The target was a bacterial carboxymuconolactone decarboxylase-like domain-containing protein: MRCGPPTRQSEGLPAHSSGYSSPQKGAQQTMSIFKLVEEPAASPKVQETYEKIKARYGGVIPAVYKAFANDPEYLASLNDHIVRVMAPRRIDAKTKEVIAFVVAAMNGCDFCSHAHAAGLRRFGYDDEAIAEILGTTALWSEVTRFNIGARVSWPKDVE

The starting design was an 85-residue minibinder: DLSEEEALAALREFASDPEFFRILARYLRENGADQDDIAFVGMMGYYIEQDLAVSEDDNVAVLRNIYRRYPEVVVDAIEEFLRQQ

Modelled complex:
Amino acid sequence: MRCGPPTRQSEGLPAHSSGYSSPQKGAQQTMSIFKLVEEPAASPKVQETYEKIKARYGGVIPAVYKAFANDPEYLASLNDHIVRVMAPRRIDAKTKEVIAFVVAAMNGCDFCSHAHAAGLRRFGYDDEAIAEILGTTALWSEVTRFNIGARVSWPKDVE
Amino acid sequence: DLSEEEALAALREFASDPEFFRILARYLRENGADQDDIAFVGMMGYYIEQDLAVSEDDNVAVLRNIYRRYPEVVVDAIEEFLRQQ
């Protein structure tokens, strides 16, 4: 692999372009596109939903809700939907956490991946278990990409 | 002064009682615990109250994780819950 010039900079992201691994021009910084709505700034409709959220979450409001709160009606309907979908009914809470982690990892959501990995650890999954989940996810992502390219269809590719 | 073994035994005994989870979430919040830990404990209590938690072992695993991270807070919550009995 081609090594860059001498590294006078210890870390950070200096915009030194080197060969084929040129840095993206004006590399996009990840930042929130709008404000997280904190309780003192919440409209009456948002405050109503926040009280339900606090009652469920031990008096705290998870940050994901604060981004949705910029649309009060969306926040309210999302809160109801999350409660219904995540309630452990036929599928227990631990399994739903695995599903959420897999979705977050495959979509590349850094926030959700960290949040759901922490949830898996709270259920007692260790690093070996989380790696096994990721390995299973990676295998079937590979197989599905091959099948898409090969145009394999259900039930079978004959006649 | 509860030993680790005694604390873990209490957590298993209380793992199906939503009031214990509510007390624990409050103690975690009052002691400045990570907001995600507070929310997770609160959510588990909510599911237990709705009779939706399907596994005592999973509840115990969560409580054990919280005990490892906040052992003194959990002991205080155990003692408070016992006072309320």

The site on the target comprised three main stretches: Ala55 to Val60, Val83 to Lys94, and Gly119 to Gly124. Each mixed nonpolar surface with positively charged side chains, and the binder faced them chiefly with its third and fourth helices. All structures and binding effects described here were computed rather than measured. Below, residues belong to the binder unless marked as the target's.

Trial 1 changed Arg29 to Gln, Ile38 to Glu, Met44 to Ala and Ala61 to Lys. With these in place, the binder was predicted to bind far more loosely. Arg29 had hydrogen-bonded to the backbone of target Gly58, Ile38 had rested against target Gly58 and Val60, and Met44 and Ala61 had met target Phe123. The variant could not be placed reliably, but putting charges at two nonpolar contacts was a plausible cause.

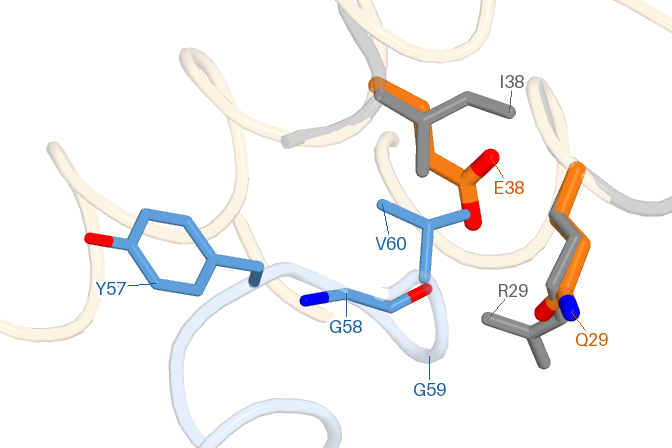
Ile38 to Glu and Arg29 to Gln, overlaid on the earlier pose, with old side chains gray, new ones orange and target Tyr57 to Val60 blue. Here and below, any dashes link polar atoms that lie close in one sampled model; the text counts only contacts that most of the models share.

Trial 2 combined Asp36 to Lys, Asp37 to Glu, Tyr46 to Phe and Ala61 to Trp. The variant was dropped, its predicted binding far worse and its position uncertain. Tryptophan may have been too bulky where alanine had fitted against target Phe123, and lengthening Asp37 may have disturbed its salt bridge with target Arg122.

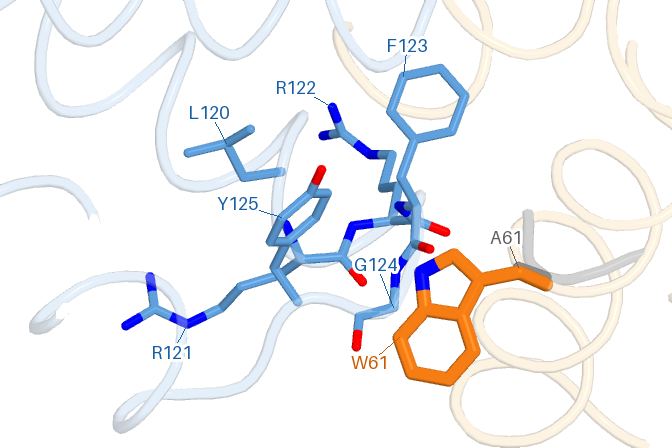
Ala61 to Trp, overlaid on the earlier pose beside target Leu120 to Tyr125.

Trial 3 changed Gln35 to Glu, Asp37 to Thr, Ile38 to Leu and Val54 to Ser. The computed effect, judged against the running best, was a large reduction in binding. No dependable complex emerged, though threonine lacked the charge for a salt bridge with target Arg122, and leucine presented a different shape to target Gly58 and Val60.

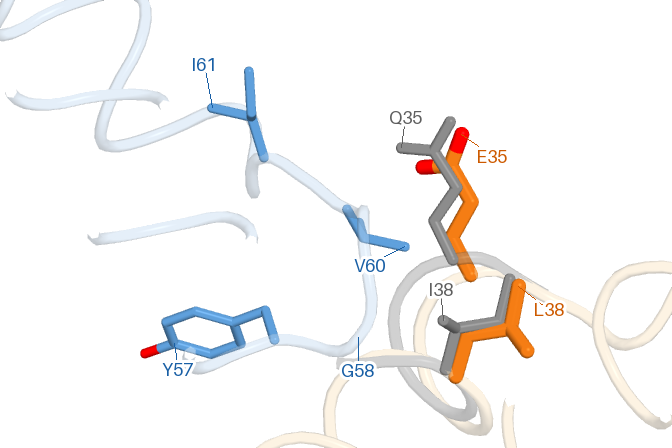
Ile38 to Leu and Gln35 to Glu near target Tyr57, Gly58, Val60 and Ile61.

For trial 4, Tyr46 to Arg, modelling indicated impaired binding. Both side chains lay against target Arg56, so the likely difference was electrostatic: an aromatic ring can pair favorably with arginine, whereas a second arginine brings a like charge.

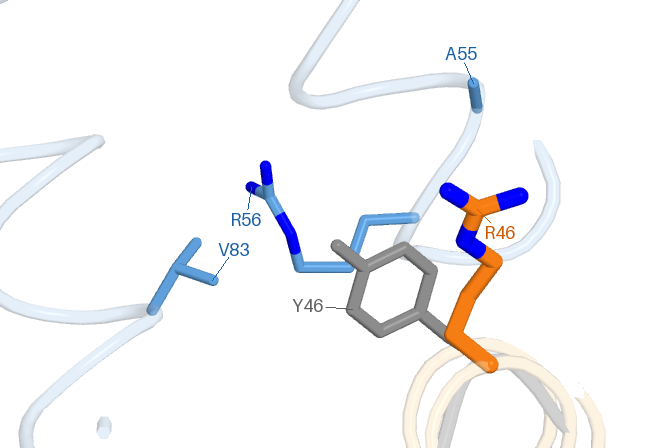
Tyr46 to Arg beside target Ala55, Arg56 and Val83.

In trial 5, Gln35 to Glu was expected to leave affinity about the same. Glutamine had only grazed target Val60 and Ile61, and glutamate settled against that valine without evident benefit. The starting design remained the running best.

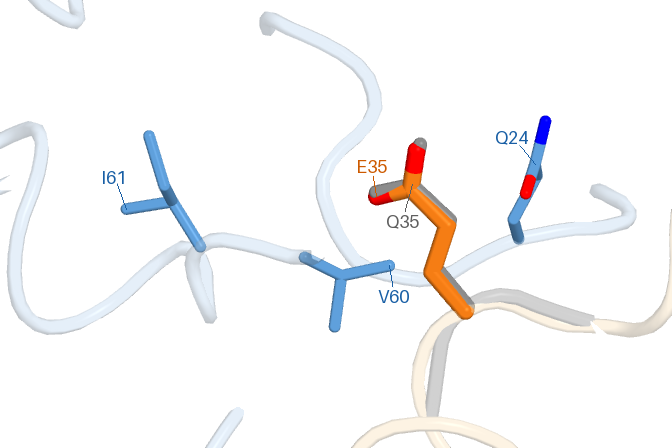
Gln35 to Glu with target Gln24, Val60 and Ile61.

Trial 6 changed Ala25 to Met, Ile38 to Met and Asn65 to Ser. Once these were made, predicted binding was looser, and the binder's placement became unclear. Two long methionines may have crowded target Gly58, while serine may have been too short to keep the hydrogen bond from Asn65 to the backbone of target Arg121.

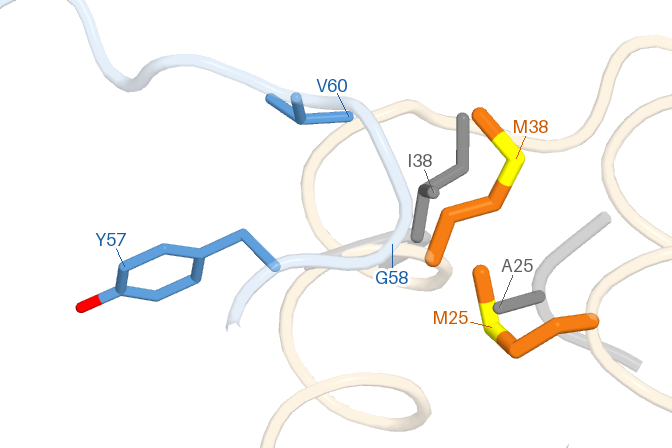
Ile38 to Met and Ala25 to Met near target Tyr57, Gly58 and Val60.

Trial 7 changed Tyr46 to Trp. This variant was predicted to bind better and became the running best. Tryptophan kept the contact with target Arg56 and also reached target Val83, although Tyr47 drew away from target Ala87. The larger ring probably helped by spanning two stretches of the site while still offering the arginine an aromatic partner.

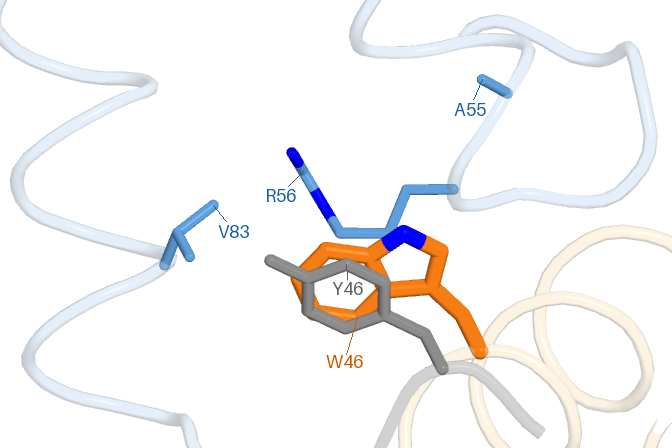
Tyr46 to Trp beside target Ala55, Arg56 and Val83.

Trial 8 combined Gln35 to Met, Ala61 to Pro and Arg69 to Val. The modelled effect was a reduction in binding. Several changes looked favorable: Met35 extended from target Val60 to Pro62, Val69 removed a positive charge near target Arg122, and Asn65 gained a hydrogen bond to that arginine's backbone. However, Asp58 lost its close packing with target Lys94. Pro61 still met target Phe123, but proline may have strained the fourth helix.

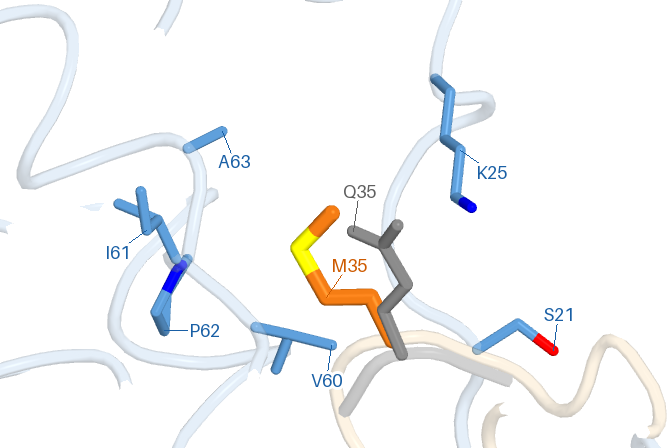
Gln35 to Met near target Ser21, Lys25 and Val60 to Ala63.

Trial 9 changed Asp34 to Asn, Ala39 to Phe, Phe40 to Met and Tyr47 to Leu. The calculation returned greatly impaired binding and no trustworthy arrangement. Phe40 had nestled among target Gly119, Arg122 and Phe123, a surface that flexible methionine might cover poorly. Phenylalanine may also have lacked room where Ala39 had met target Tyr57.

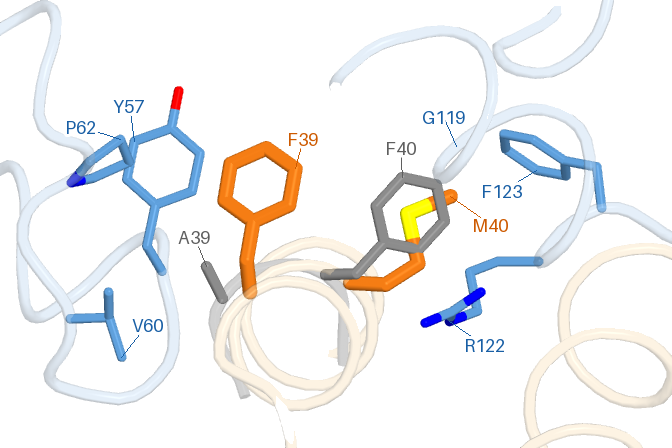
Phe40 to Met and Ala39 to Phe with target Tyr57, Gly119, Arg122 and Phe123.

Trial 10 combined Asp37 to Trp, Tyr47 to Met, Asp58 to Trp and Val62 to Asp. In silico, affinity fell sharply. The new contacts could not be established, but the replacements removed the acids paired with target Arg122 and Lys94 and put a charge where valine had touched target Phe123. Any of these could have contributed.

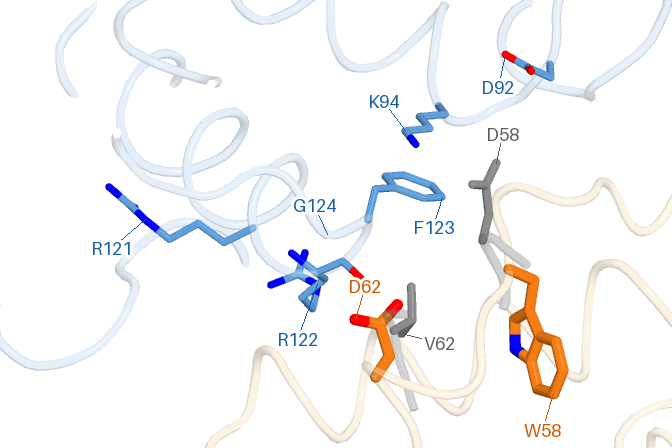
Val62 to Asp and Asp58 to Trp near target Asp92, Lys94, Arg122 and Phe123.

Trial 11 changed Ile38 to Leu, Ala39 to Asp and Phe40 to Val. So altered, the binder was expected to hold the target far more loosely. Its geometry was unresolved, but aspartate may have buried a charge against target Tyr57, and valine probably could not fill the space left by Phe40.

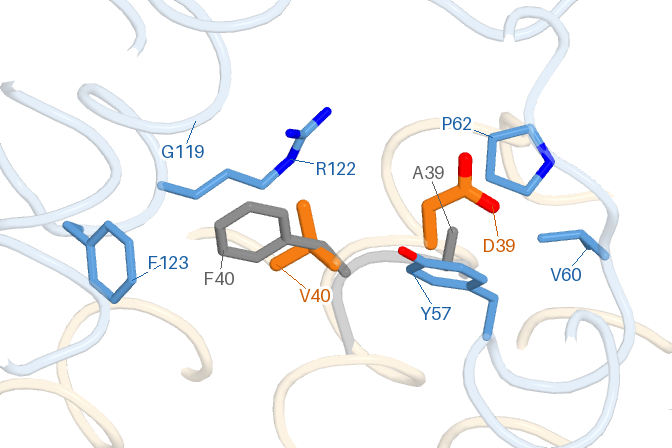
Ala39 to Asp and Phe40 to Val, overlaid on the earlier pose near target Tyr57, Arg122 and Phe123.

Trial 12 combined Met43 to Gln, Leu52 to Tyr and Asn65 to Glu. The variant showed better predicted binding and became the running best. Tyr52 retained leucine's contacts with target Ala87 and Pro88 and added target Arg89. Gln43, like methionine, touched target Tyr57 and made a backbone hydrogen bond with target Arg56. Glu65 stayed against target Arg122, now with a complementary charge. Elsewhere, Tyr47 regained target Ala87, and Val62 lost its backbone hydrogen bond with target Arg122. Broader loop coverage or the added charge could explain the gain, but neither was isolated.

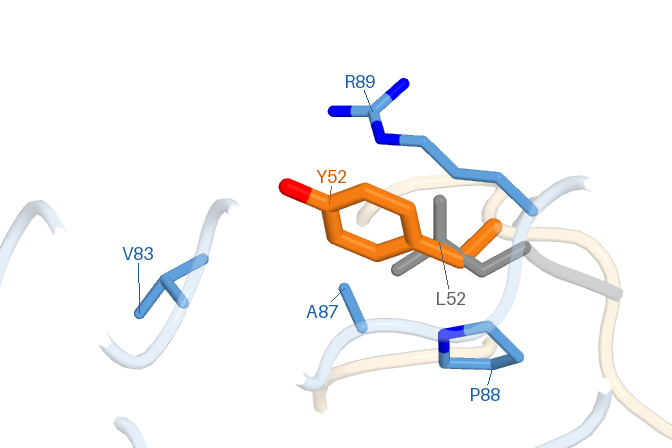
Leu52 to Tyr beside target Val83, Ala87, Pro88 and Arg89.

In trial 13, the computed effect of Tyr47 to Asp was a reduction in binding. Tyrosine had covered target Ala87 and Pro88, whereas aspartate reached only the proline, and the binder shifted. A short, charged side chain apparently suited this nonpolar patch poorly.

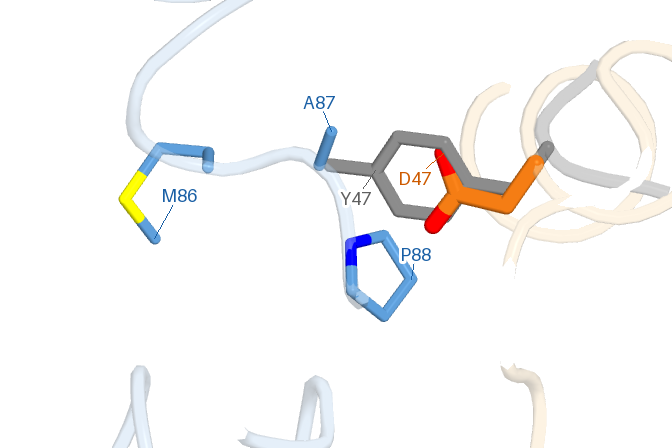
Tyr47 to Asp beside target Met86, Ala87 and Pro88.

For trial 14, Ile38 to Val, modelling gave essentially unaltered binding, and isoleucine was retained. Valine made the same contacts with target Gly58 and Val60, and Arg29 now also touched the latter. Isoleucine's extra carbon seemed dispensable.

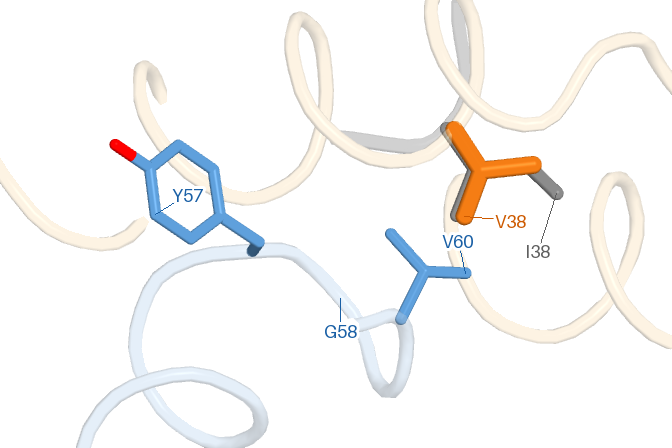
Ile38 to Val near target Tyr57, Gly58 and Val60.

Trial 15 changed Asp36 to Asn, Ala53 to Pro, Ala61 to Thr and Arg69 to Asp. In silico, affinity rose, making this the running best. Asp69 turned a like-charge encounter with target Arg122 into a salt bridge. The binder shifted, with Glu65 gaining a backbone hydrogen bond to that arginine and Ile66 settling against it, while Asn36 made no lasting contact. Pro53 exchanged alanine's backbone hydrogen bond with target Pro88 for packing, and Thr61 met target Phe123 more fully. The charge reversal was an attractive explanation, although the replacements were only tested together.

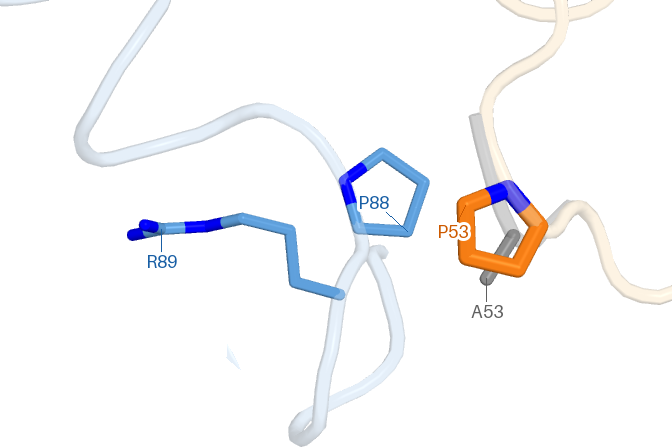
Ala53 to Pro beside target Pro88 and Arg89.

Trial 16 combined Ala39 to Gly, Tyr52 to Leu, Pro53 to Ala and Tyr70 to Glu. With these in place, predicted binding was far looser. Gly39 only brushed target Tyr57, and Ala53 scarcely reached target Pro88 and Arg89. Leu52 kept tyrosine's contacts, while Glu70 lost a marginal one with target Arg122. Thinner packing and a more flexible backbone may both have mattered.

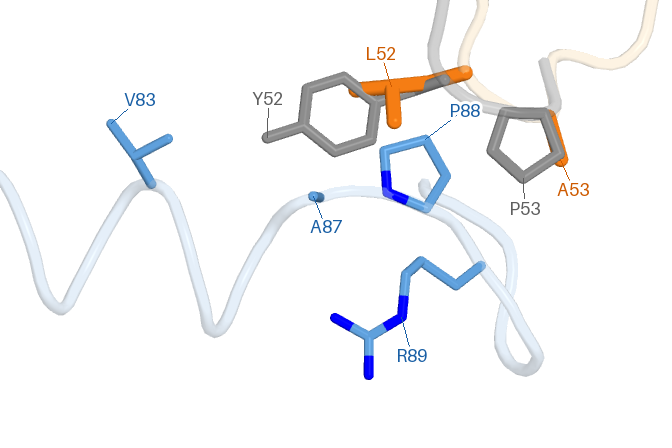
Tyr52 to Leu and Pro53 to Ala near target Val83, Ala87, Pro88 and Arg89.

The best design overall, predicted to bind far better than the start, carried the replacements from trials 7, 12 and 15: DLSEEEALAALREFASDPEFFRILARYLRENGADQNDIAFVGQMGWYIEQDYPVSEDDNVTVLREIYRDYPEVVVDAIEEFLRQQ

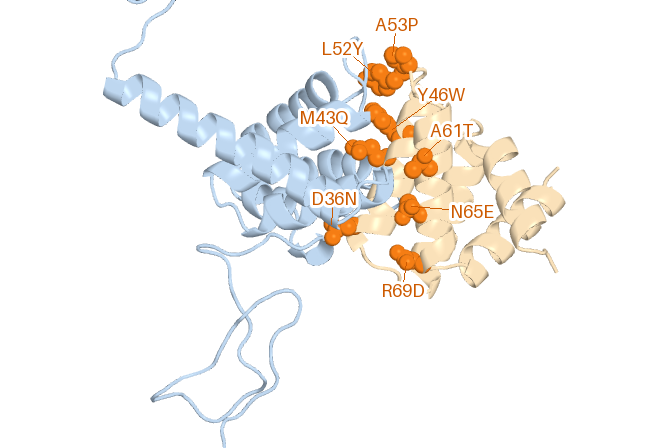
The final complex, with the target pale blue, the binder pale orange and side chains that differ from the start as orange spheres.

For this target, the predictions favored aromatic coverage bordered by acids. The clearest evidence came from single replacements: position 46 did best with tryptophan spanning target Arg56 and Val83, and position 47 preferred tyrosine to aspartate over target Ala87 and Pro88. Position 38 accepted either isoleucine or valine against target Gly58 and Val60.

Grouped replacements gave less certain support to a small Ala39 against target Tyr57, an aromatic Phe40 and compact Thr61 and Val62 against target Phe123, and the rings of Tyr52 and Pro53 around target Pro88. They also favored Asp37, Glu65 and Asp69 around target Arg122, and Asp58 beside target Lys94. The predictions argued against a positive charge facing target Arg56, charges on the nonpolar patches and, more tentatively, lost salt bridges, bulky residues at positions 39 and 61, and proline or glycine within the contacting helices.